# Side-chain replacements in a minibinder against a uracil-DNA glycosylase

The target was the type-4 uracil-DNA glycosylase of a Chloroflexota bacterium.

Target sequence: MIKSINKLNIAIKSCTLCMLSQNRINAVPGTGNIQSNIMLIGEAPGKNEDQIGMPFTGTSGKYLDKLLSIASLNRELVFITNLVKCKPPSNRDPLLDEITACSTYLNEQINIIKPKLIITLGRYSLKNWMPRETISNVHGTYKKIDNFILVPMYHPAAAMYRGSLRKIIENDYVELGKFINTTNRIGI

Starting binder: QDKFPLFTDSQFTKFQKIMKKEVEKFLDANGLEYDEDDDEQENELVKFVQTLFEDDEFMDEKYKEVFQ

Predicted starting complex, target first:
């Protein structure tokens, strides 16, 4: 049997299910440890990600690396992906039909990797599970959803222009590190 | 090979001040004021800032300011 994650990555890289396939350079399936208990889910690829084919490789991604280190994590310990796998033109928000068409891939990634902890980065990935909530109300909280715990987080880019939010976000990752360390069932 | 390396804490603070000014310019050009309780505005600002991060000439200039 072909490894199911490898087959899924091939399907994502050649996908034409929505209009985003027409303007992308590379679809961005995700990267990291496919056996990890921890998955991070952002919104969509940016320009750097589109060119490289890997998630969170721009300036926001470098700050995400610092945030992970605050939680005693790194990219080799987690799996990182986005809600949609292709870059929207001009970094516009992904449209509902684009999210719906691409959602099969995210659901399959979750079913294959079976994370115990899902961290959402920003508004759009949060809305996938908590459509009526705002980041400001639920960031750094822990919600049990079926077979995993959801942890909403601000998008790392928000810290880059809001000084007060930087401390808030970094404290959320301090608490994340404590949660992982004291929770026997998450294990790294 | 990384053209835009990760900031130290003091460099990050300098960069935040630069980006705050750019956000203020963006809002002013659109006749808006910053509202930290407006989730939709916050989403638009994240997108604007990410677009600036993708402008290599802007980033090269601002990195030089921050790293001097």
């Amino acid at each position: 049997m072909i490894k199911s994650i490898n087959k899924l990555n091939i399907a994502i890289k050649s996908c034409t299910l929505c209009m985003l396939s027409q303007n992308r350079i590379n679809a961005v399936p995700g990267t990291g440890n496919i056996q990890s208990n921890i998955m991070l889910i952002g919104e969509a690829p940016g320009k750097n990600e589109d060119q490289i084919g890997m998630p969170f490789t721009g300036t926001s991604g470098k700050y995400l690396d610092k945030l992970l280190s605050i939680a005693s994590l790194n990219r080799e310990l987690v799996f990182i992906t986005n809600l949609v796998k292709c870059k929207p033109p001009s970094n516009r928000d992904p449209l509902l039909d684009e999210i719906t068409a691409c959602s099969t891939y995210l659901n399959e990634q979750i079913n294959i990797i079976k994370p115990k902890l899902i961290i959402t980065l920003g508004r759009y990935s949060l809305k996938n599970w908590m459509p009526r909530e705002t980041i400001s109300n639920v960031h750094g909280t822990y919600k049990k959803i079926d077979n995993f715990i959801l942890v909403p987080m601000y998008h790392p880019a928000a810290a880059m222009y809001r000084g007060s939010l930087r401390k808030i976000i970094e404290n959320d990752y301090v608490e994340l590190g404590k949660f992982i360390n004291t929770t026997n069932r998450i294990g790294i | 090979q990384d053209k835009f390396p990760l900031f130290t804490d003091s460099q990050f603070t300098k960069f935040q001040k630069i980006m705050k000014k750019e956000v203020e310019k963006f809002l002013d050009a659109n006749g808006l004021e910053y509202d930290e309780d407006d989730d939709e505005q916050e989403n638009e600002l994240v997108k604007f800032v990410q677009t600036l991060f993708e402008d290599d000439e802007f980033m090269d200039e601002k990195y030089k300011e921050v790293f001097q």

All structures and outcomes here came from computed models of the complex, not from measurements.

## Variant 1

Replacing binder phenylalanine 12 with tryptophan, together with glutamate 40 to aspartate and asparagine 43 to histidine, increased predicted affinity. In helix 1, Trp12 traded target Ala159 and Arg166 for Thr59, Lys62 and Lys66. In helix 2, the shorter Asp40 kept the salt bridge to target Arg123 without crowding the like-charged Asp93, while His43 added contact with target Tyr124. Any of them could have contributed, and all were carried forward.

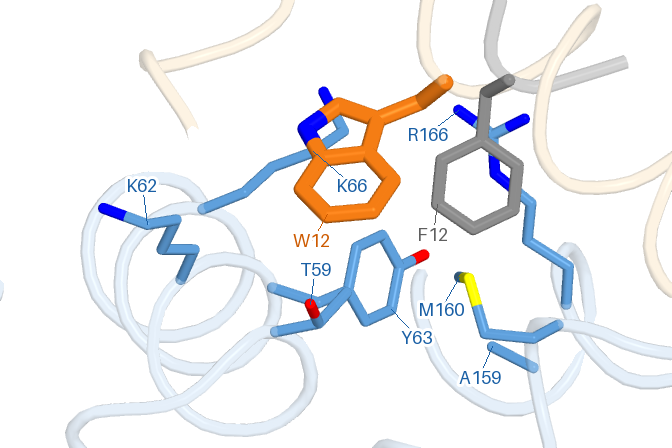
Phenylalanine 12 to tryptophan, old side chain gray and new orange, with target residues including Tyr63 and Met160 in blue. These views use one predicted model apiece and draw its polar contacts as dashes; the description keeps to bonds found in a majority of the models.

## Variant 2

Glutamine 1 to glutamate with aspartate 40 to arginine was predicted to be harmless, but was not kept. Position 1 made no lasting contact either way. Arg40 lost the salt bridge to target Arg123, suggesting that this pairing was dispensable.

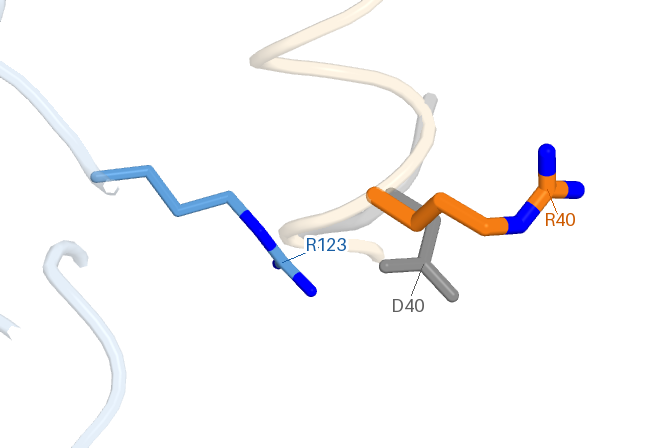
Aspartate 40 to arginine, beside target Arg123.

## Variant 3

Methionine 19 to leucine and lysine 47 to arginine lowered predicted affinity. Arg47 preserved the salt bridges to target Glu43 and Asp93, and Leu19 added target Tyr161. These contacts did not explain the decline, although binder Trp12, Lys20 and Val49 lost some packing.

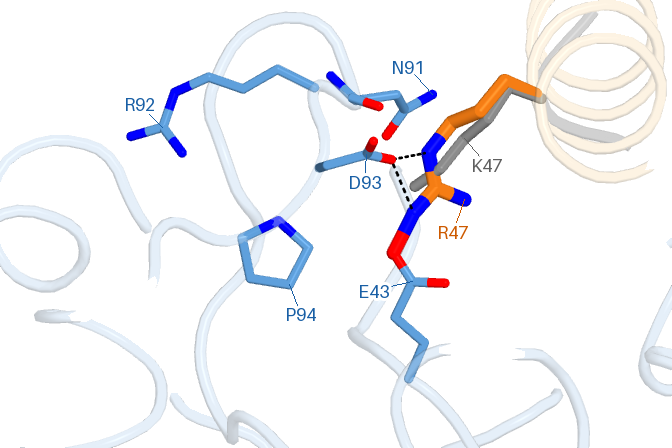
Binder lysine 47 to arginine, near target Glu43, Asn91 and Asp93.

## Variant 4

Together, aspartate 9 to histidine, glutamine 16 to methionine and methionine 59 to leucine were predicted to be very harmful. His9 gave up a salt bridge to target Lys66, and Leu59 only grazed target Thr59. Those losses may have outweighed the new reach of Met16 to target Tyr63 and Arg166.

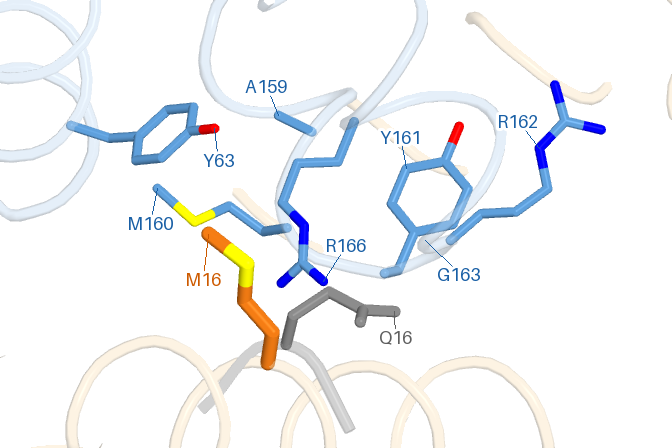
Glutamine 16 to methionine, with target Tyr63, Met160 and Arg166.

## Variant 5

With tryptophan 12 to phenylalanine, lysine 17 to alanine and aspartate 39 to glutamate, predicted affinity decreased. The smaller ring no longer reached target Thr59, Lys62 or Lys66, and Glu39 lost the hydrogen bonds to target Thr134 and Ser136. Position 17 stayed out of regular contact, making it the least likely cause.

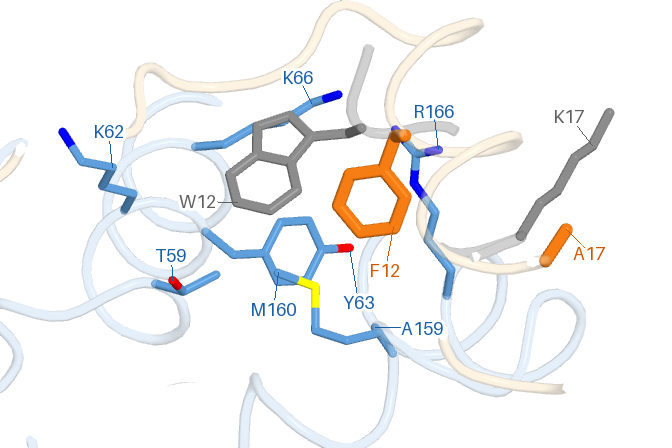
Tryptophan 12 to phenylalanine and lysine 17 to alanine, with target Lys62, Tyr63 and Met160.

## Variant 6

Threonine 51 to leucine plus phenylalanine 53 to serine was predicted to be harmful. Leu51 settled against target Asn91, but Ser53 lost target Thr59, retaining only Met160. A small polar group probably covered this patch less well than a ring.

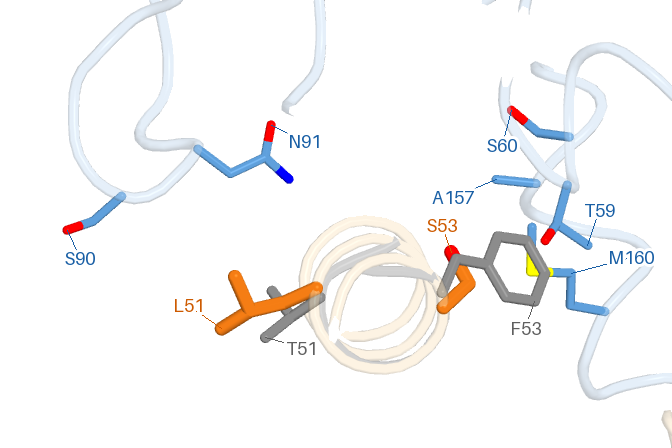
Phenylalanine 53 to serine and threonine 51 to leucine, with target Thr59, Asn91 and Met160.

## Variant 7

This variant combined glutamine 16 to glutamate, methionine 19 to phenylalanine and lysine 20 to phenylalanine. Predicted affinity fell. Glu16 paired with target Arg166 and both new rings met target Tyr161, but positions 16 and 19 left target Met160. The salt bridge may not have repaid that lost nonpolar contact.

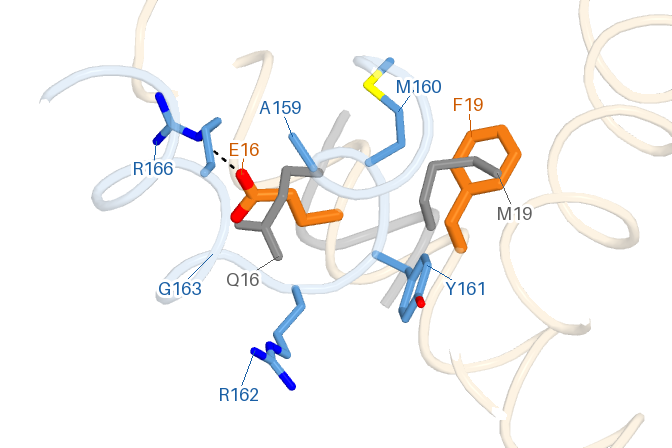
Glutamine 16 to glutamate and methionine 19 to phenylalanine, near target Met160, Tyr161 and Arg166.

## Variant 8

Phenylalanine 15 to leucine, glutamate 36 to glutamine and phenylalanine 53 to leucine left predicted affinity about level. Leu15 only brushed the target, Gln36 lost the salt bridge to target Arg162, and Leu53 held target Thr59 but not Met160. A fairly large aliphatic group therefore seemed tolerable at 53. Variant 1 remained the best design so far.

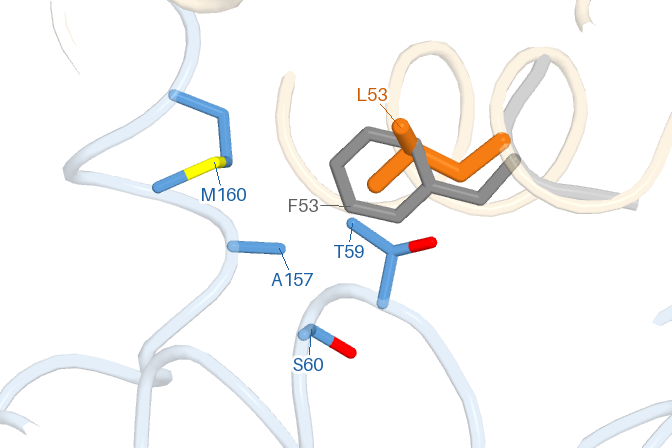
Phenylalanine 53 to leucine, beside target Thr59 and Met160.

## Variant 9

Lysine 47 to leucine with phenylalanine 53 to histidine sharply reduced predicted affinity. Uncharged Leu47 could not form the salt bridges to target Glu43 and Asp93, a plausible cause. His53 still lay against target Thr59 and Met160, though its greater polarity may also have cost something.

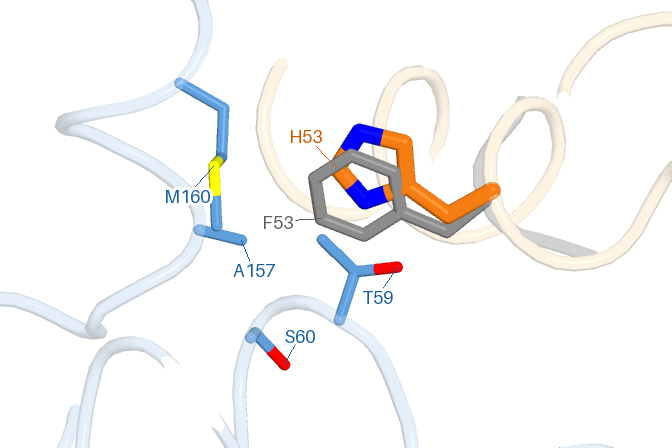
Phenylalanine 53 to histidine, beside target Thr59 and Met160.

## Variant 10

Glutamine 16 to glutamate and leucine 45 to serine were predicted to be harmful as a pair. Glu16 gained contacts, including a hydrogen bond to the backbone of target Gly163. Ser45 still touched target Tyr161, but presumably offered that ring less nonpolar surface than leucine had.

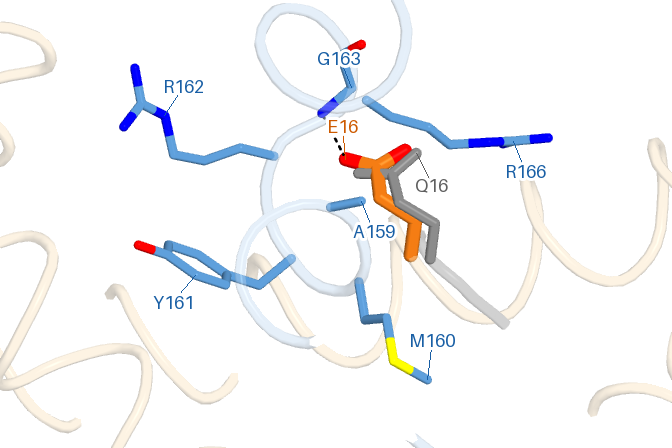
Glutamine 16 to glutamate, along target Met160 through Gly163.

## Variant 11

After leucine 6 to phenylalanine, glutamate 54 to alanine and aspartate 56 to arginine, predicted affinity dropped steeply. Phe6 moved from target Lys62 to Tyr63 and Lys66. Ala54 lost the side-chain hydrogen bonds to target Asn91 and the backbone of target Lys47, while Arg56 lost the salt bridge to that lysine. Removing both acids near a positive residue probably hurt.

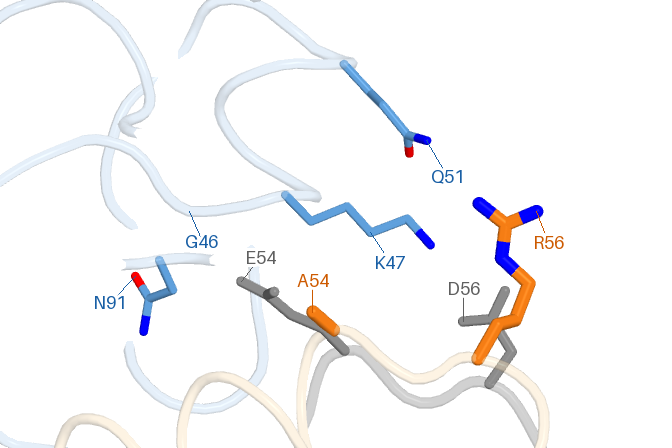
Glutamate 54 to alanine and aspartate 56 to arginine, with target Lys47 and Asn91.

## Variant 12

Glutamate 36 to tyrosine, aspartate 40 to glutamate and phenylalanine 53 to tyrosine were predicted to be strongly harmful. Tyr36 rested on target Arg162 without a salt bridge, a loss tolerated in variant 8. Glu40 and Tyr53 kept their partners, so the contacts gave no clear explanation. The added hydroxyl at 53 may have fitted poorly.

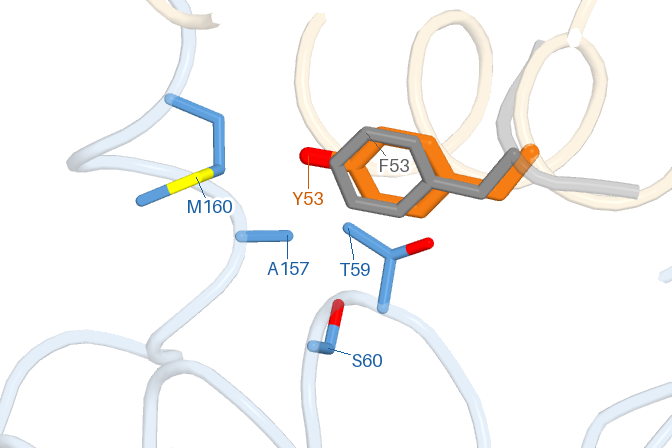
Phenylalanine 53 to tyrosine, with target Thr59, Ser60, Ala157 and Met160.

## Variant 13

Glutamine 16 to tyrosine with glutamate 42 to leucine was predicted to be helpful. Gln16 had touched only target Met160. Tyr16 spread along target Met160 through Gly163 and hydrogen-bonded to Arg166 and the Ala159 backbone, apparently using both ring and hydroxyl. Leu42 kept target Tyr154 and added Tyr161, sensible neighbors for a nonpolar side chain. Neither replacement was tested alone, and both were carried forward in the new best design so far.

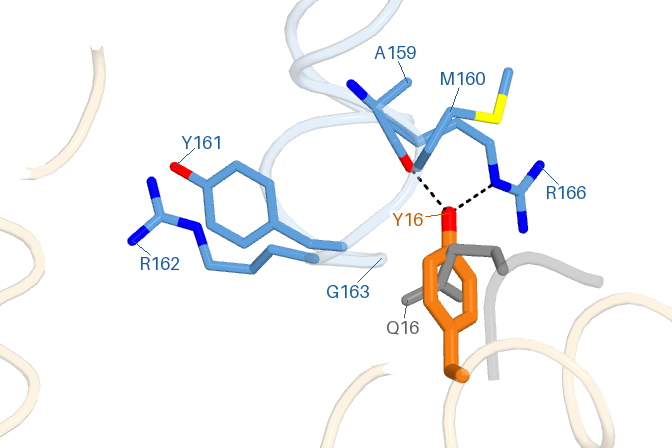
Glutamine 16 to tyrosine, with target Ala159 through Gly163 and Arg166.

## Variant 14

Aspartate 39 to glutamate plus phenylalanine 53 to alanine brought a large decrease in predicted affinity. Glu39 lost the hydrogen bond to target Thr134 but kept that to Ser136. Ala53 lost target Met160 and scarcely reached Thr59, probably leaving a gap.

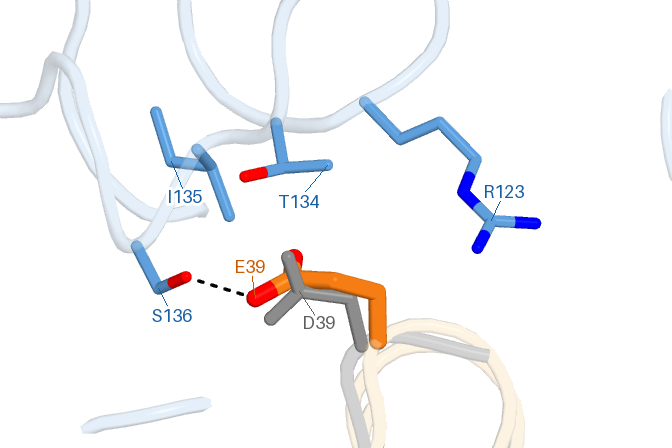
Aspartate 39 to glutamate, near target Arg123, Thr134 and Ser136.

## Variant 15

Tyrosine 16 to glutamine, leucine 45 to serine and phenylalanine 53 to alanine were predicted to be harmful. Gln16 lacked tyrosine's hydrogen bonds, Ser45 stayed beside target Tyr161, and Ala53 made only glancing contact with target Thr59 and Met160. Regained binder salt bridges to target Lys62 and Lys66 may have softened the loss.

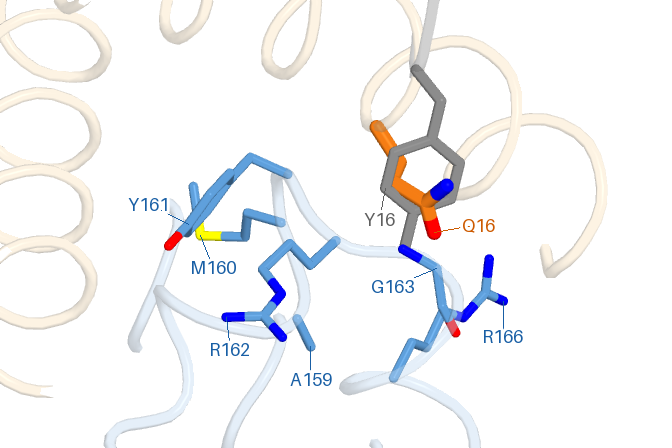
Tyrosine 16 to glutamine, with target Ala159, Met160 and Arg166.

## Variant 16

With methionine 19 to aspartate and valine 49 to isoleucine, predicted affinity decreased greatly. The binder could not be placed reliably, so its new contacts were unknown. Met19 had skimmed target Met160 and Tyr161, and Val49 had nestled against both and Ala157. Either charge or extra bulk could have disturbed this nonpolar patch.

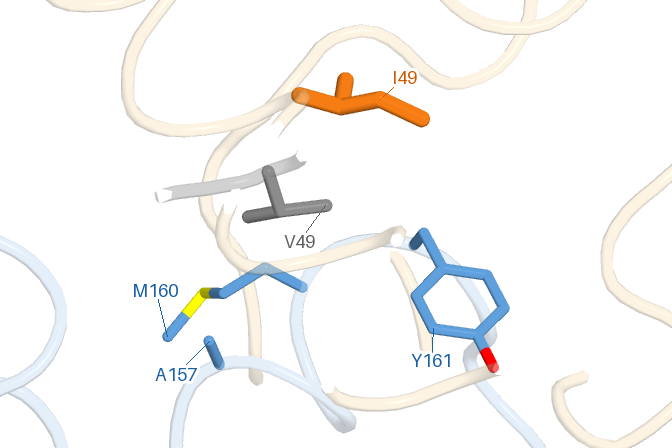
Valine 49 to isoleucine, overlaid on the earlier pose beside target Ala157, Met160 and Tyr161.

## Variant 17

Phenylalanine 4 to valine with aspartate 56 to leucine was predicted to be severely harmful, and gave no trustworthy binding geometry. Phe4, in a loop, had covered target Thr59 and Lys62, whereas Asp56 in helix 3 no longer had a stable partner. Losing the ring was a possible but unproven cause.

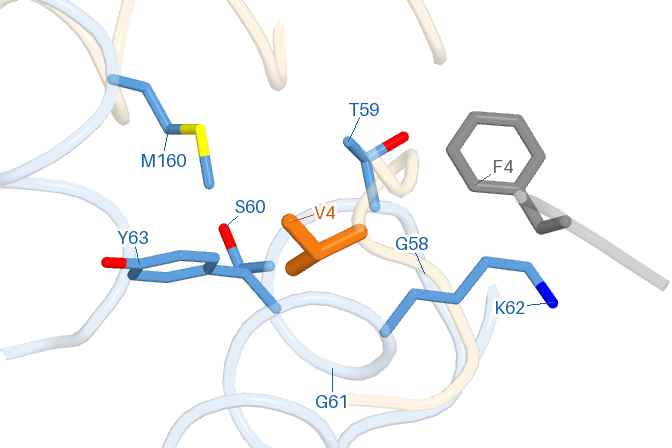
Phenylalanine 4 to valine, overlaid on the earlier pose near target Thr59 and Lys62.

## Variant 18

Tryptophan 12 to phenylalanine, tyrosine 16 to valine and aspartate 39 to glutamate decreased predicted affinity. Phe12 kept the same partners as tryptophan. Val16 lost the hydrogen bonds to target Ala159 and Arg166, and Glu39 that to target Thr134, making these replacements the likelier causes.

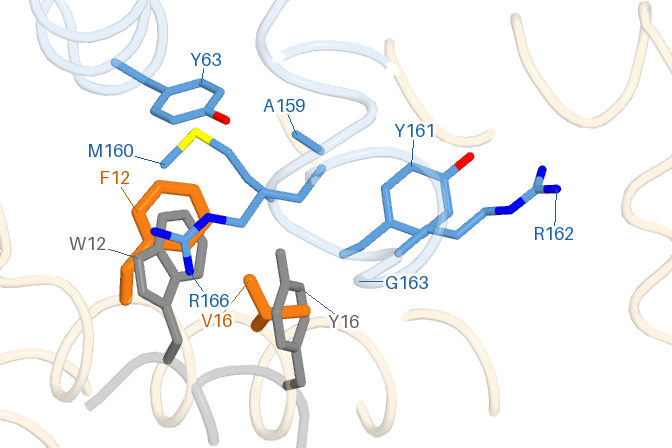
Tyrosine 16 to valine and tryptophan 12 to phenylalanine, with target Tyr63, Met160 and Arg166.

## The final design and what the predictions favor

Variant 13 was the best overall, with predicted binding far better than at the start. It carried Trp12, Tyr16, Asp40, Leu42 and His43.

Final binder: QDKFPLFTDSQWTKFYKIMKKEVEKFLDANGLEYDEDDDDQLHELVKFVQTLFEDDEFMDEKYKEVFQ

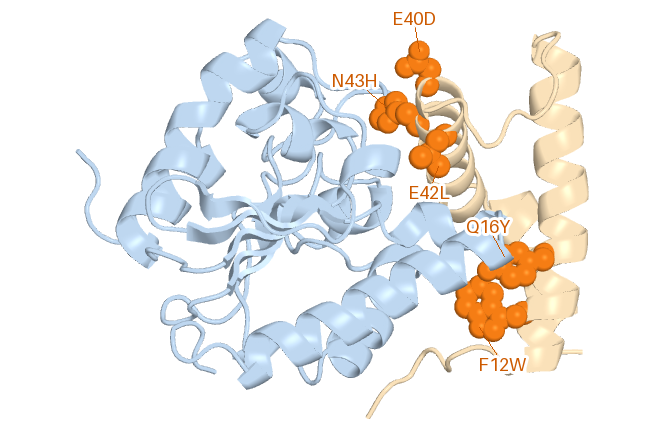
The final complex, with the target pale blue, the binder pale orange and the replaced side chains as orange spheres.

Because replacements always came in groups, preferences at single positions remained inferences. The predictions favored generous cover of the target surface around Thr59, Met160 and Tyr161. On the binder, that meant aromatic rings at 4 and 12, a hydrogen-bonding tyrosine at 16, leucines at 42 and 45, valine at 49 and a large nonpolar residue at 53.

Around that patch, they favored matched polar groups: a short acid at 39 for target Thr134 and Ser136, histidine at 43 for target Asp93, lysine at 47 for target Glu43 and Asp93, and glutamate at 54 for target Lys47 and Asn91. The salt bridges from binder positions 36 and 40 appeared optional. The predictions argued against small or polar residues at binder positions 45 and 53, lengthening Asp39, removing the charges at 47 or 54, and combining a charge at 19 with extra bulk at 49.